# Fitting a helical minibinder to a β-sheet

An exposed β-sheet poses an awkward chemical problem when charged side chains sit among nonpolar ones. A binder has to cover the greasy patches while offering partners to any charges it takes out of water. Here the sheet belongs to an archaeal tRNA pseudouridine synthase A, and the binder is a 70-residue protein that meets it with two helices and a loop.

Target sequence: MIGRIAVKFAYDGTKFMGSQRQPHVHTVEGELLAALKKIGAISSVDENRFRVASRTDRGVSALGNVFAMDTDFRRQELLRAVNAVCRDVYCIALAEVPDNFSPRRARGRWYRYYLPYRGHDLSLMTMGAQEFEGEHEFRLFCKPDGKVTRRSLNSVKVERIGDMVVIDLQAREFMRNMVRRIVSALDQAGQGSVTLEEIRIALRGEGRSMGPAEPEGLFLMDVDHGLEMSGSSFGPMMERVRREKDQAWLRWQFNDLLLKNTDMDVQRPGI

Starting binder: DIDLSGFSPEEAHHIRLPLSAARKGNSRFAQWLLRFYLRHLGDSYSEEAKELMRRLLSELEEADAAAASS

Predicted structure:
Amino acid sequence: MIGRIAVKFAYDGTKFMGSQRQPHVHTVEGELLAALKKIGAISSVDENRFRVASRTDRGVSALGNVFAMDTDFRRQELLRAVNAVCRDVYCIALAEVPDNFSPRRARGRWYRYYLPYRGHDLSLMTMGAQEFEGEHEFRLFCKPDGKVTRRSLNSVKVERIGDMVVIDLQAREFMRNMVRRIVSALDQAGQGSVTLEEIRIALRGEGRSMGPAEPEGLFLMDVDHGLEMSGSSFGPMMERVRREKDQAWLRWQFNDLLLKNTDMDVQRPGI
Amino acid sequence: DIDLSGFSPEEAHHIRLPLSAARKGNSRFAQWLLRFYLRHLGDSYSEEAKELMRRLLSELEEADAAAASS
Repeated sequence: MIGRIAVKFAYDGTKFMGSQRQPHVHTVEGELLAALKKIGAISSVDENRFRVASRTDRGVSALGNVFAMDTDFRRQELLRAVNAVCRDVYCIALAEVPDNFSPRRARGRWYRYYLPYRGHDLSLMTMGAQEFEGEHEFRLFCKPDGKVTRRSLNSVKVERIGDMVVIDLQAREFMRNMVRRIVSALDQAGQGSVTLEEIRIALRGEGRSMGPAEPEGLFLMDVDHGLEMSGSSFGPMMERVRREKDQAWLRWQFNDLLLKNTDMDVQRPGI
Repeated sequence: DIDLSGFSPEEAHHIRLPLSAARKGNSRFAQWLLRFYLRHLGDSYSEEAKELMRRLLSELEEADAAAASS
């Protein structure tokens, strides 16, 4: 029986960021649709009403984006089947939903940005984050697309954790580049090259744009529809992810050692 | 202020963020965060951190239920 489901999915956006000179293989949706077709879960975008909750910029990752589709594929097998053939996109939970369910009509979206710490003034960044909360004019904090640019942010929080500044943002919806442009302003405020007054002026739609932050630090952590979603049978997928984590850790470890070996404090004669 | 000094930096952040959201009146986001952490990151937390997160979630749910019935 064909019914509508919502599926929570994750992806490493750096695998799809793409200085692709070959135009046809490396989008998140393309990989996902190819996998869904291969297992027989979908015939086409239009026939199966395939829709995605959030569009993410090239290079941006997600831990909890959502798509919906009409399918008769067995619910107990769907996640295992799609994950067996899909690469760098991971389907982690699903729920049955009403026929009229639209994944784009979410109750909220939560983004996190990981910004390398460079001596940032966290007090200024926290004050800047407070300026972004609530309803403002965001035309200087988005890529223009002709839509109304007033929005309301429910939460903007800055905290240093180790060698990173972690910035969490929550709102019902965000415009193109919006999170990355807010992060750029906070980064510059923390480094002293943008003042809080300049942020206030920009939030009135006046003054100057502060540009977007790099996409690789941004994660769509989750999209909230108020659904109880579940999933299982991730053994092989988790083994692949663990191998990727170990390789990334070893690469990080090499770079960390190299930096320490060439740092003035590490280079001083001691023996 | 709740004393979080006995928790790792990540644990403390994942308790402070929902508390900050709740204090600002965003109870739905606070609950959303706590459910996310318990469901998806639970094995990486100490039992003490998870127990605190569960207690905070329960308190927020009870407060919302009381408000809705008044």

Every structure and outcome below is computed, and none has been measured. All substitutions are in the binder, and each variant is compared with the parent sequence, the best design up to that point.

## 1. p.Leu33Ala

Problem: What happens when p.Leu33Ala shortens a side chain in helix 2?

Solution: The variant ranks far better and becomes the parent sequence. Like leucine, alanine rests against target Trp110, and binder Asn26 gains a hydrogen bond to target Ser155. The smaller side chain may let the binder settle more comfortably onto the sheet.

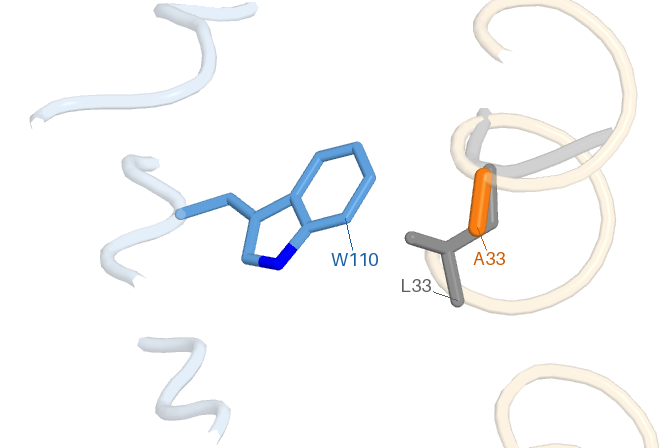
p.Leu33Ala beside target Trp110, with the old side chain gray, the new one orange and target residues blue. Here and below, any dashes link polar atoms that lie close in one sampled model; a bond that most other predictions lack is treated as absent in the text.

## 2. p.Leu17Ile, p.Ala21Ser and p.Phe36Leu

Problem: How do p.Leu17Ile and p.Ala21Ser in helix 1 fare with p.Phe36Leu in helix 2?

Solution: They rank far worse. In the parent sequence, Leu17 meets target Trp110, Lys157 and Asp168, Ala21 grazes target Ser155, and Phe36 covers target Trp110, Met221 and Asp222. The variant cannot be placed reliably. Disturbed packing is plausible, but no single substitution can be blamed.

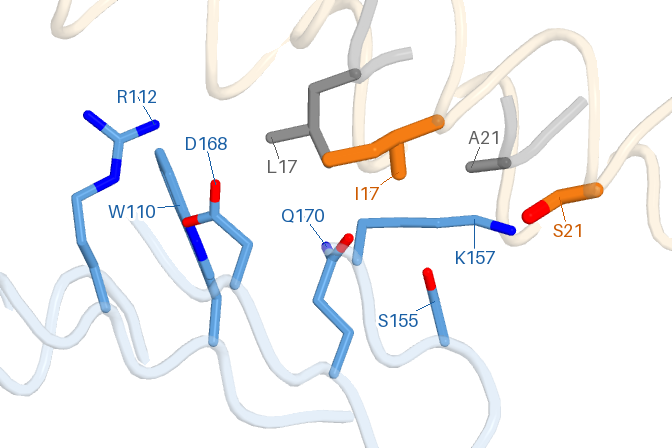
p.Leu17Ile and p.Ala21Ser near target Trp110, Ser155, Lys157 and Asp168.

## 3. p.Arg23Lys

Problem: Does p.Arg23Lys, exchanging positive residues in helix 1, matter?

Solution: It is predicted to be neutral and is not kept. Neither side chain touches the target consistently. Binder Arg39 loses its hydrogen bond to the backbone of target Met229, at no apparent cost.

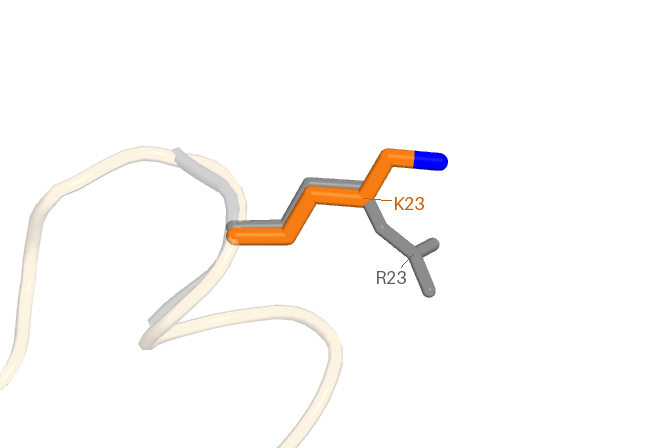
p.Arg23Lys, with no target residue near enough to draw.

## 4. p.Phe29Leu

Problem: What does p.Phe29Leu do in helix 2?

Solution: It is predicted to impair binding severely, leaving the binder's placement uncertain. The original ring lies against target Trp110, Ser155 and Gln170. Leucine is also hydrophobic, but probably cannot reproduce that broad, flat surface.

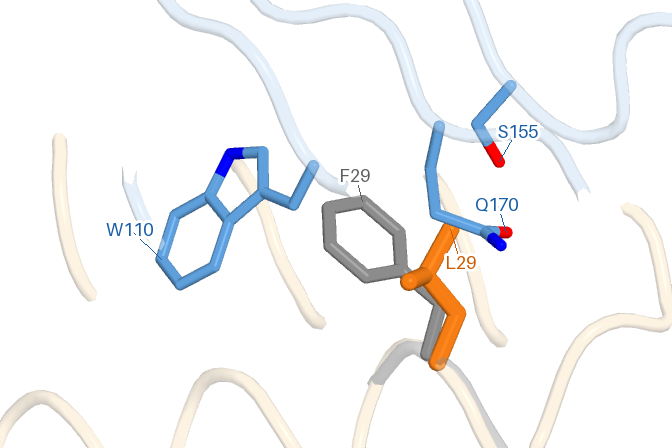
p.Phe29Leu overlaid on the parent pose, with target Trp110, Ser155 and Gln170.

## 5. p.Ala21Val, p.Phe29Leu and p.Phe36Met

Problem: What if p.Phe29Leu comes with p.Ala21Val in helix 1 and p.Phe36Met in helix 2?

Solution: This variant ranks far worse, and no dependable arrangement emerges. It removes both phenylalanine rings from target Trp110 and adds bulk near target Ser155. Since p.Phe29Leu alone fares very poorly, the effects of its companions remain unknown.

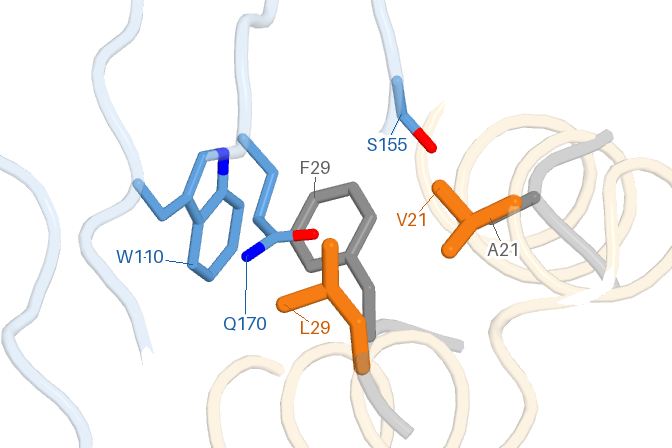
p.Phe29Leu and p.Ala21Val overlaid on the parent pose, with target Trp110, Ser155 and Gln170.

## 6. p.Arg16Phe

Problem: How does p.Arg16Phe, trading a charge for a ring in helix 1, compare?

Solution: It is predicted to be deleterious. A salt bridge to target Glu159 gives way to packing against target Lys157, which suggests that charge pairing is worth more here than extra nonpolar surface.

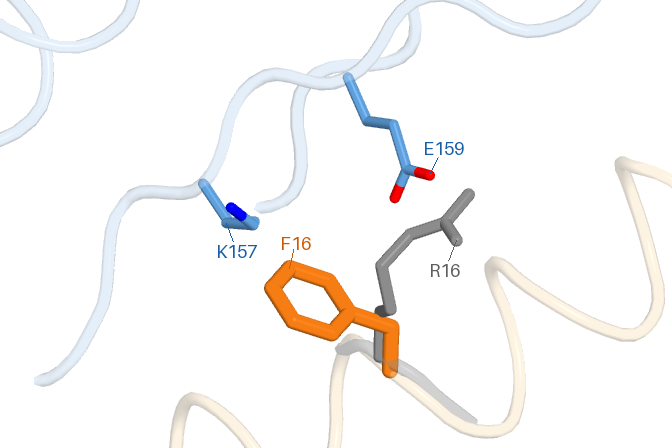
p.Arg16Phe with target Lys157 and Glu159.

## 7. p.Arg16Met, p.Trp32Arg and p.Ala33Gly

Problem: What follows from p.Arg16Met in helix 1 plus p.Trp32Arg and p.Ala33Gly in helix 2?

Solution: The combination ranks far worse and has no trustworthy docking position. It removes the salt bridge to target Glu159, along with a tryptophan that spans target Gly108 to Trp110, Gln170 and Asp222 to Asp224. Glycine also lacks the methyl that touches target Trp110 and may loosen the helix. Any of these could contribute.

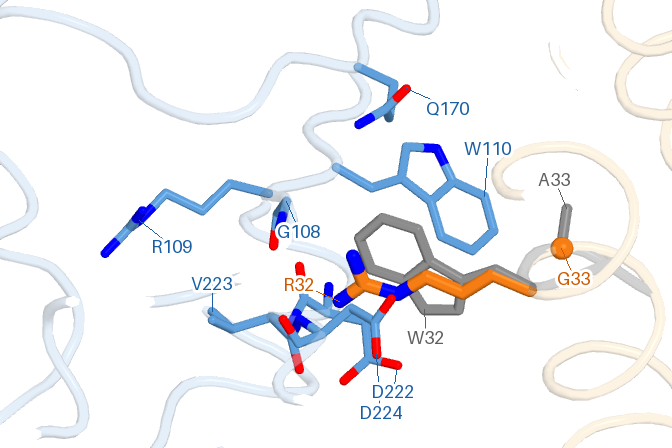
p.Trp32Arg and p.Ala33Gly overlaid on the parent pose, with target Trp110, Gln170 and Asp222.

## 8. p.His13Asn, p.Lys24Leu and p.Arg28Gln

Problem: Where do p.His13Asn and p.Lys24Leu in helix 1, with p.Arg28Gln in helix 2, leave the design?

Solution: They are predicted to impair binding greatly, and the variant's pose is unresolved. In the parent sequence, His13 hydrogen-bonds to target Arg112, Glu159 and Asp168, while Lys24 pairs with target Glu133. Disrupting these may outweigh any relief from removing a positive charge beside target Arg107.

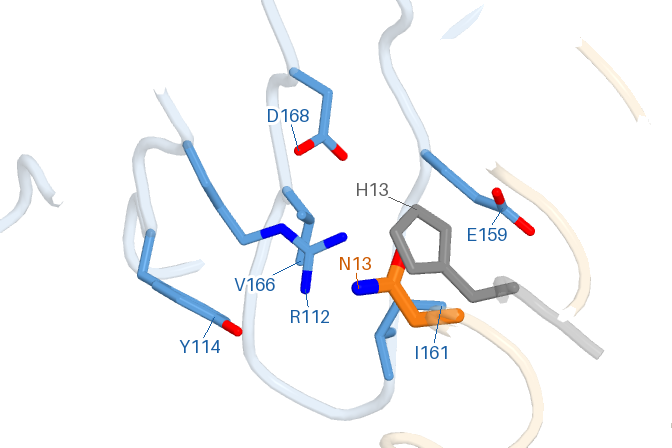
p.His13Asn among target Arg112, Glu159, Ile161 and Asp168.

## 9. p.Arg28Trp

Problem: What is the effect of placing a large ring in helix 2 with p.Arg28Trp?

Solution: The ranking hardly moves, so the parent sequence stays. Tryptophan removes the like charge beside target Arg107, still touches that residue and reaches target Gly108 and Asp224. Binder Arg39 loses its backbone hydrogen bond to target Met229. Wider contact brings no net predicted gain.

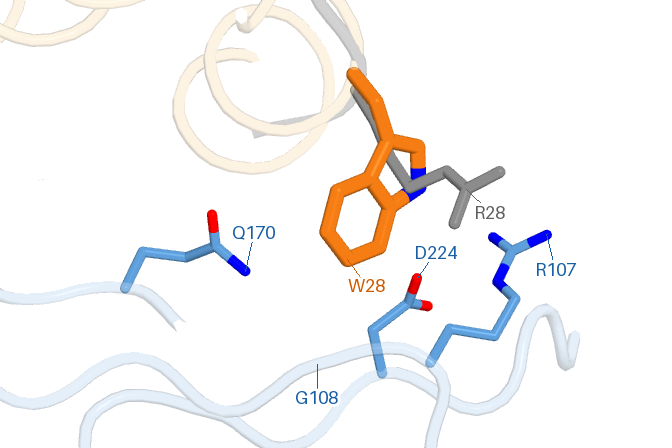
p.Arg28Trp with target Arg107, Gly108 and Asp224.

## 10. p.His13Tyr

Problem: How does the design respond to p.His13Tyr in helix 1?

Solution: The substitution is predicted to improve binding and joins the parent sequence. Tyrosine gives up hydrogen bonds to target Arg112 and Glu159 but keeps one to Asp168. It still lies against target Glu159, Ile161 and Val166, and extends its packing to Lys157 and Asp168. A larger ring with a polar tip seems to suit this mixed patch.

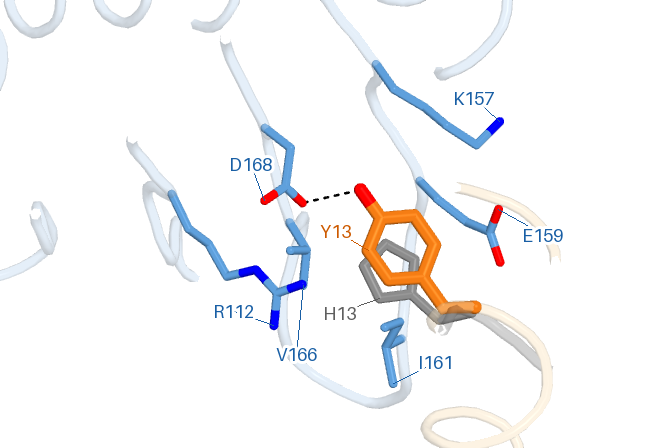
p.His13Tyr among target Lys157, Glu159, Ile161, Val166 and Asp168.

## 11. p.Ala21Gln, p.Trp32Ser and p.Ala33Val

Problem: What comes of p.Ala21Gln in helix 1 with p.Trp32Ser and p.Ala33Val in helix 2?

Solution: Together they rank worse. Binder Gln21 hydrogen-bonds to target Ser155, Ser32 retains a hydrogen bond to target Asp222, and Val33 still meets target Trp110. However, the tryptophan's broad packing disappears, and binder Tyr13 loses packing against target Lys157, Val166 and Asp168. These losses probably outweigh the gains, though the substitutions cannot be separated.

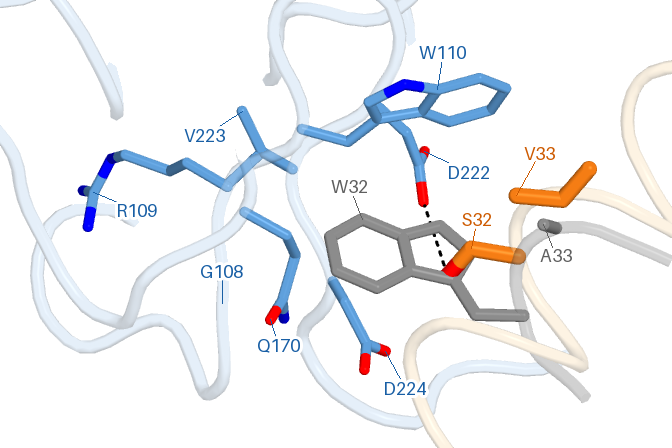
p.Trp32Ser and p.Ala33Val with target Trp110, Gln170 and Asp222.

## 12. p.Leu17Ala

Problem: Does trimming a helix 1 side chain with p.Leu17Ala change anything?

Solution: The predicted effect is neutral, and leucine stays. It lies against target Lys157 and Asp168, whereas alanine only brushes Lys157. Binder Ser20 and Lys24 also lose packing, against target Lys157 and Glu133 respectively, so these contacts appear dispensable.

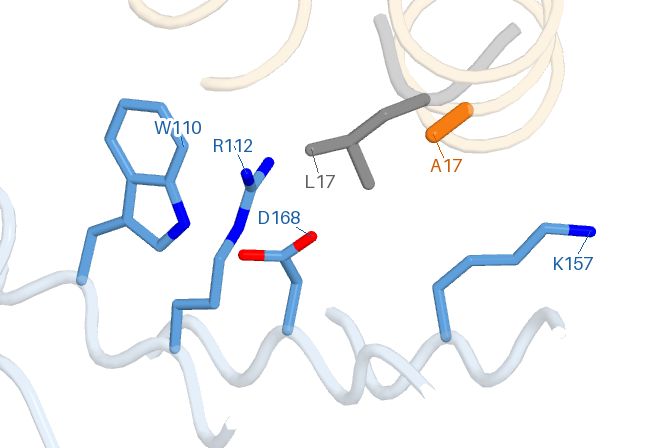
p.Leu17Ala with target Trp110, Arg112, Lys157 and Asp168.

## 13. p.Phe29Leu alongside Tyr13

Problem: How does p.Phe29Leu behave now that the parent sequence carries Tyr13?

Solution: Again it ranks far worse. Leucine reaches target Gln170 but loses Trp110 and Ser155. Among other shifts, binder Asn26 loses its hydrogen bond to target Gln170. The same outcome in two backgrounds suggests that the ring's shape matters.

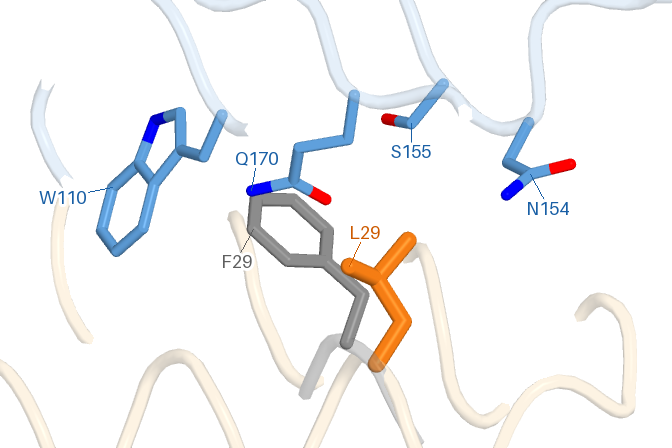
p.Phe29Leu with target Trp110, Asn154, Ser155 and Gln170.

## 14. p.Asn26Phe

Problem: What does p.Asn26Phe do in the loop between the helices?

Solution: It ranks about the same and is not adopted. Hydrogen bonds to target Ser155 and Gln170 are exchanged for packing against target Asn154. Either the trade is even, or neither interaction contributes much.

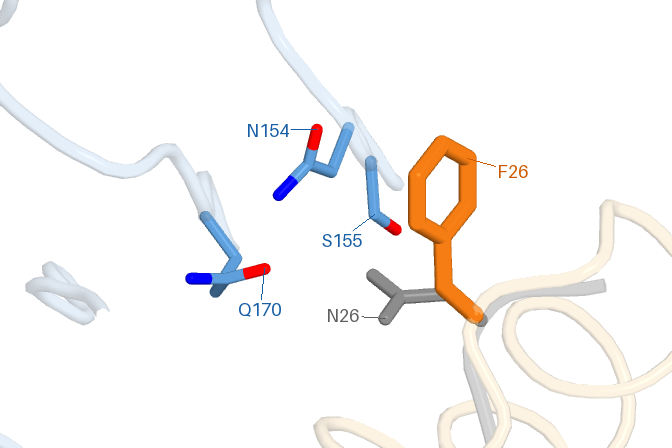
p.Asn26Phe with target Asn154, Ser155 and Gln170.

## 15. p.Arg28Ala

Problem: What if p.Arg28Ala removes a long, charged side chain from helix 2?

Solution: Predicted binding is essentially unchanged, and arginine remains. Alanine gives up both the contact with target Arg107 and the like charge beside it. With tryptophan also neutral, this position looks permissive.

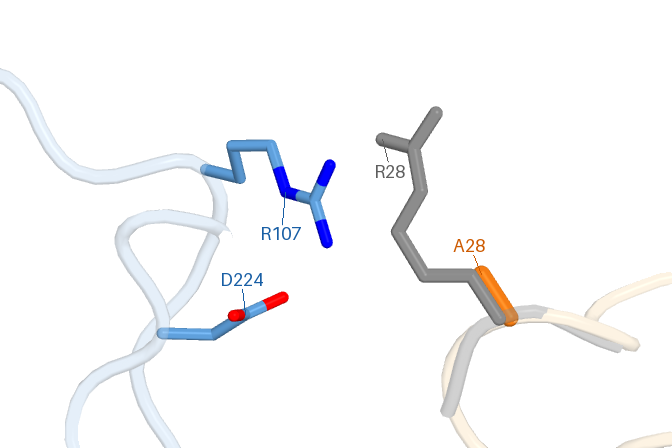
p.Arg28Ala with target Arg107 and Asp224.

## 16. p.Asn26His

Problem: How does a polar ring, introduced by p.Asn26His, fare in the loop?

Solution: It is predicted to be neutral, leaving the parent sequence in place. Histidine leans on target Asn154 and hydrogen-bonds to its backbone, replacing the bonds to target Ser155 and Gln170. The loop apparently has several comparable ways to meet the sheet.

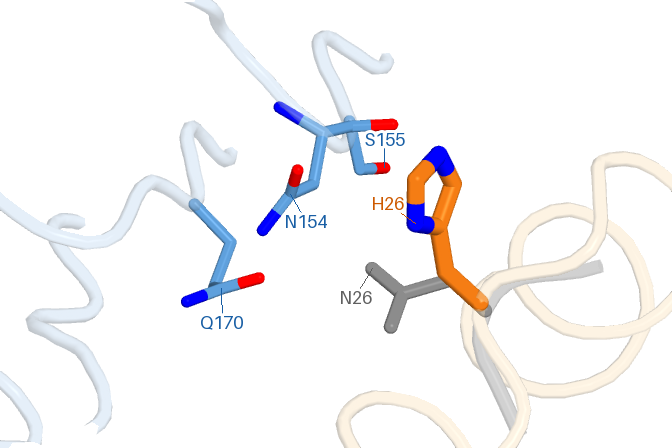
p.Asn26His with target Asn154, Ser155 and Gln170.

## 17. p.His14Asp, p.His40Asn and p.Asp43Gly

Problem: What results from p.His14Asp in helix 1 with p.His40Asn and p.Asp43Gly in helix 2?

Solution: The set is predicted to be beneficial, and all three are kept. Binder Asp14 forms a salt bridge with target Arg112, where histidine makes a hydrogen bond. Binder positions 40 and 43 start without steady contacts; Asn40 now grazes target Ile92, while Gly43 stays clear. Binder Glu10, Tyr13 and Leu17 gain packing against target Ile161, Arg112 and Trp110 respectively, and binder Arg28 stops packing against target Arg107. The new charge pair is a plausible cause, but no variant isolates it.

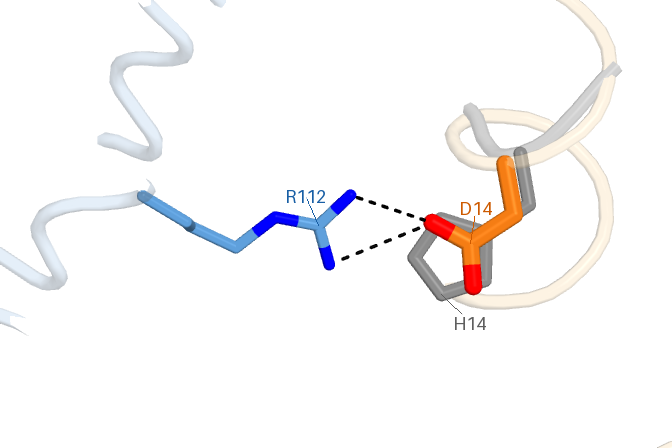
p.His14Asp with target Arg112.

## The resulting design

Variant 17 is the best overall and ranks far better than the start. It carries p.His13Tyr, p.His14Asp, p.Leu33Ala, p.His40Asn and p.Asp43Gly.

Final binder: DIDLSGFSPEEAYDIRLPLSAARKGNSRFAQWALRFYLRNLGGSYSEEAKELMRRLLSELEEADAAAASS

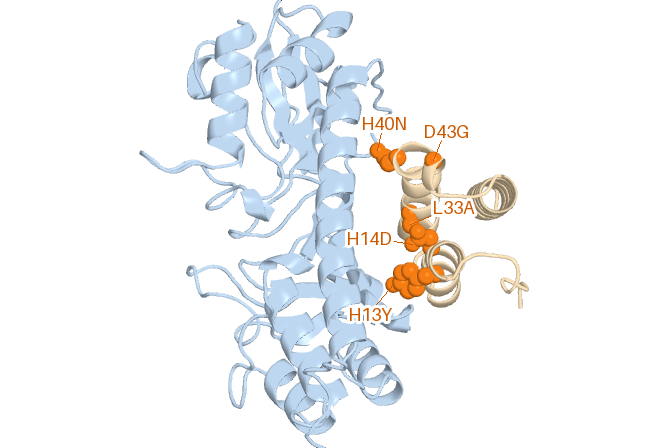
The whole final complex, with the target pale blue, the binder pale orange and side chains that differ from the start as orange spheres.

## What this target wants

The predictions favor an aromatic cluster around target Trp110, made of binder Phe29, Trp32, Phe36 and Tyr37, with a small alanine at position 33. The evidence is direct for Phe29 and Ala33. Trp32 and Phe36 change only alongside other residues, and the case for Tyr37 rests on its contacts alone.

On helix 1, they favor tyrosine at position 13, covering target Ile161 and Val166 while hydrogen-bonding to Asp168. Complementary charges surround it: binder Arg16 faces target Glu159 and, with less direct support, Asp14 faces target Arg112. Farther along, Lys24 pairs with target Glu133. Binder positions 17, 23, 26 and 28 tolerate the single substitutions tried.

The predictions argue against leucine at binder position 29 or 33, against trading the Arg16 salt bridge for a nonpolar ring and, more tentatively, against removing the broad rings of Trp32 and Phe36.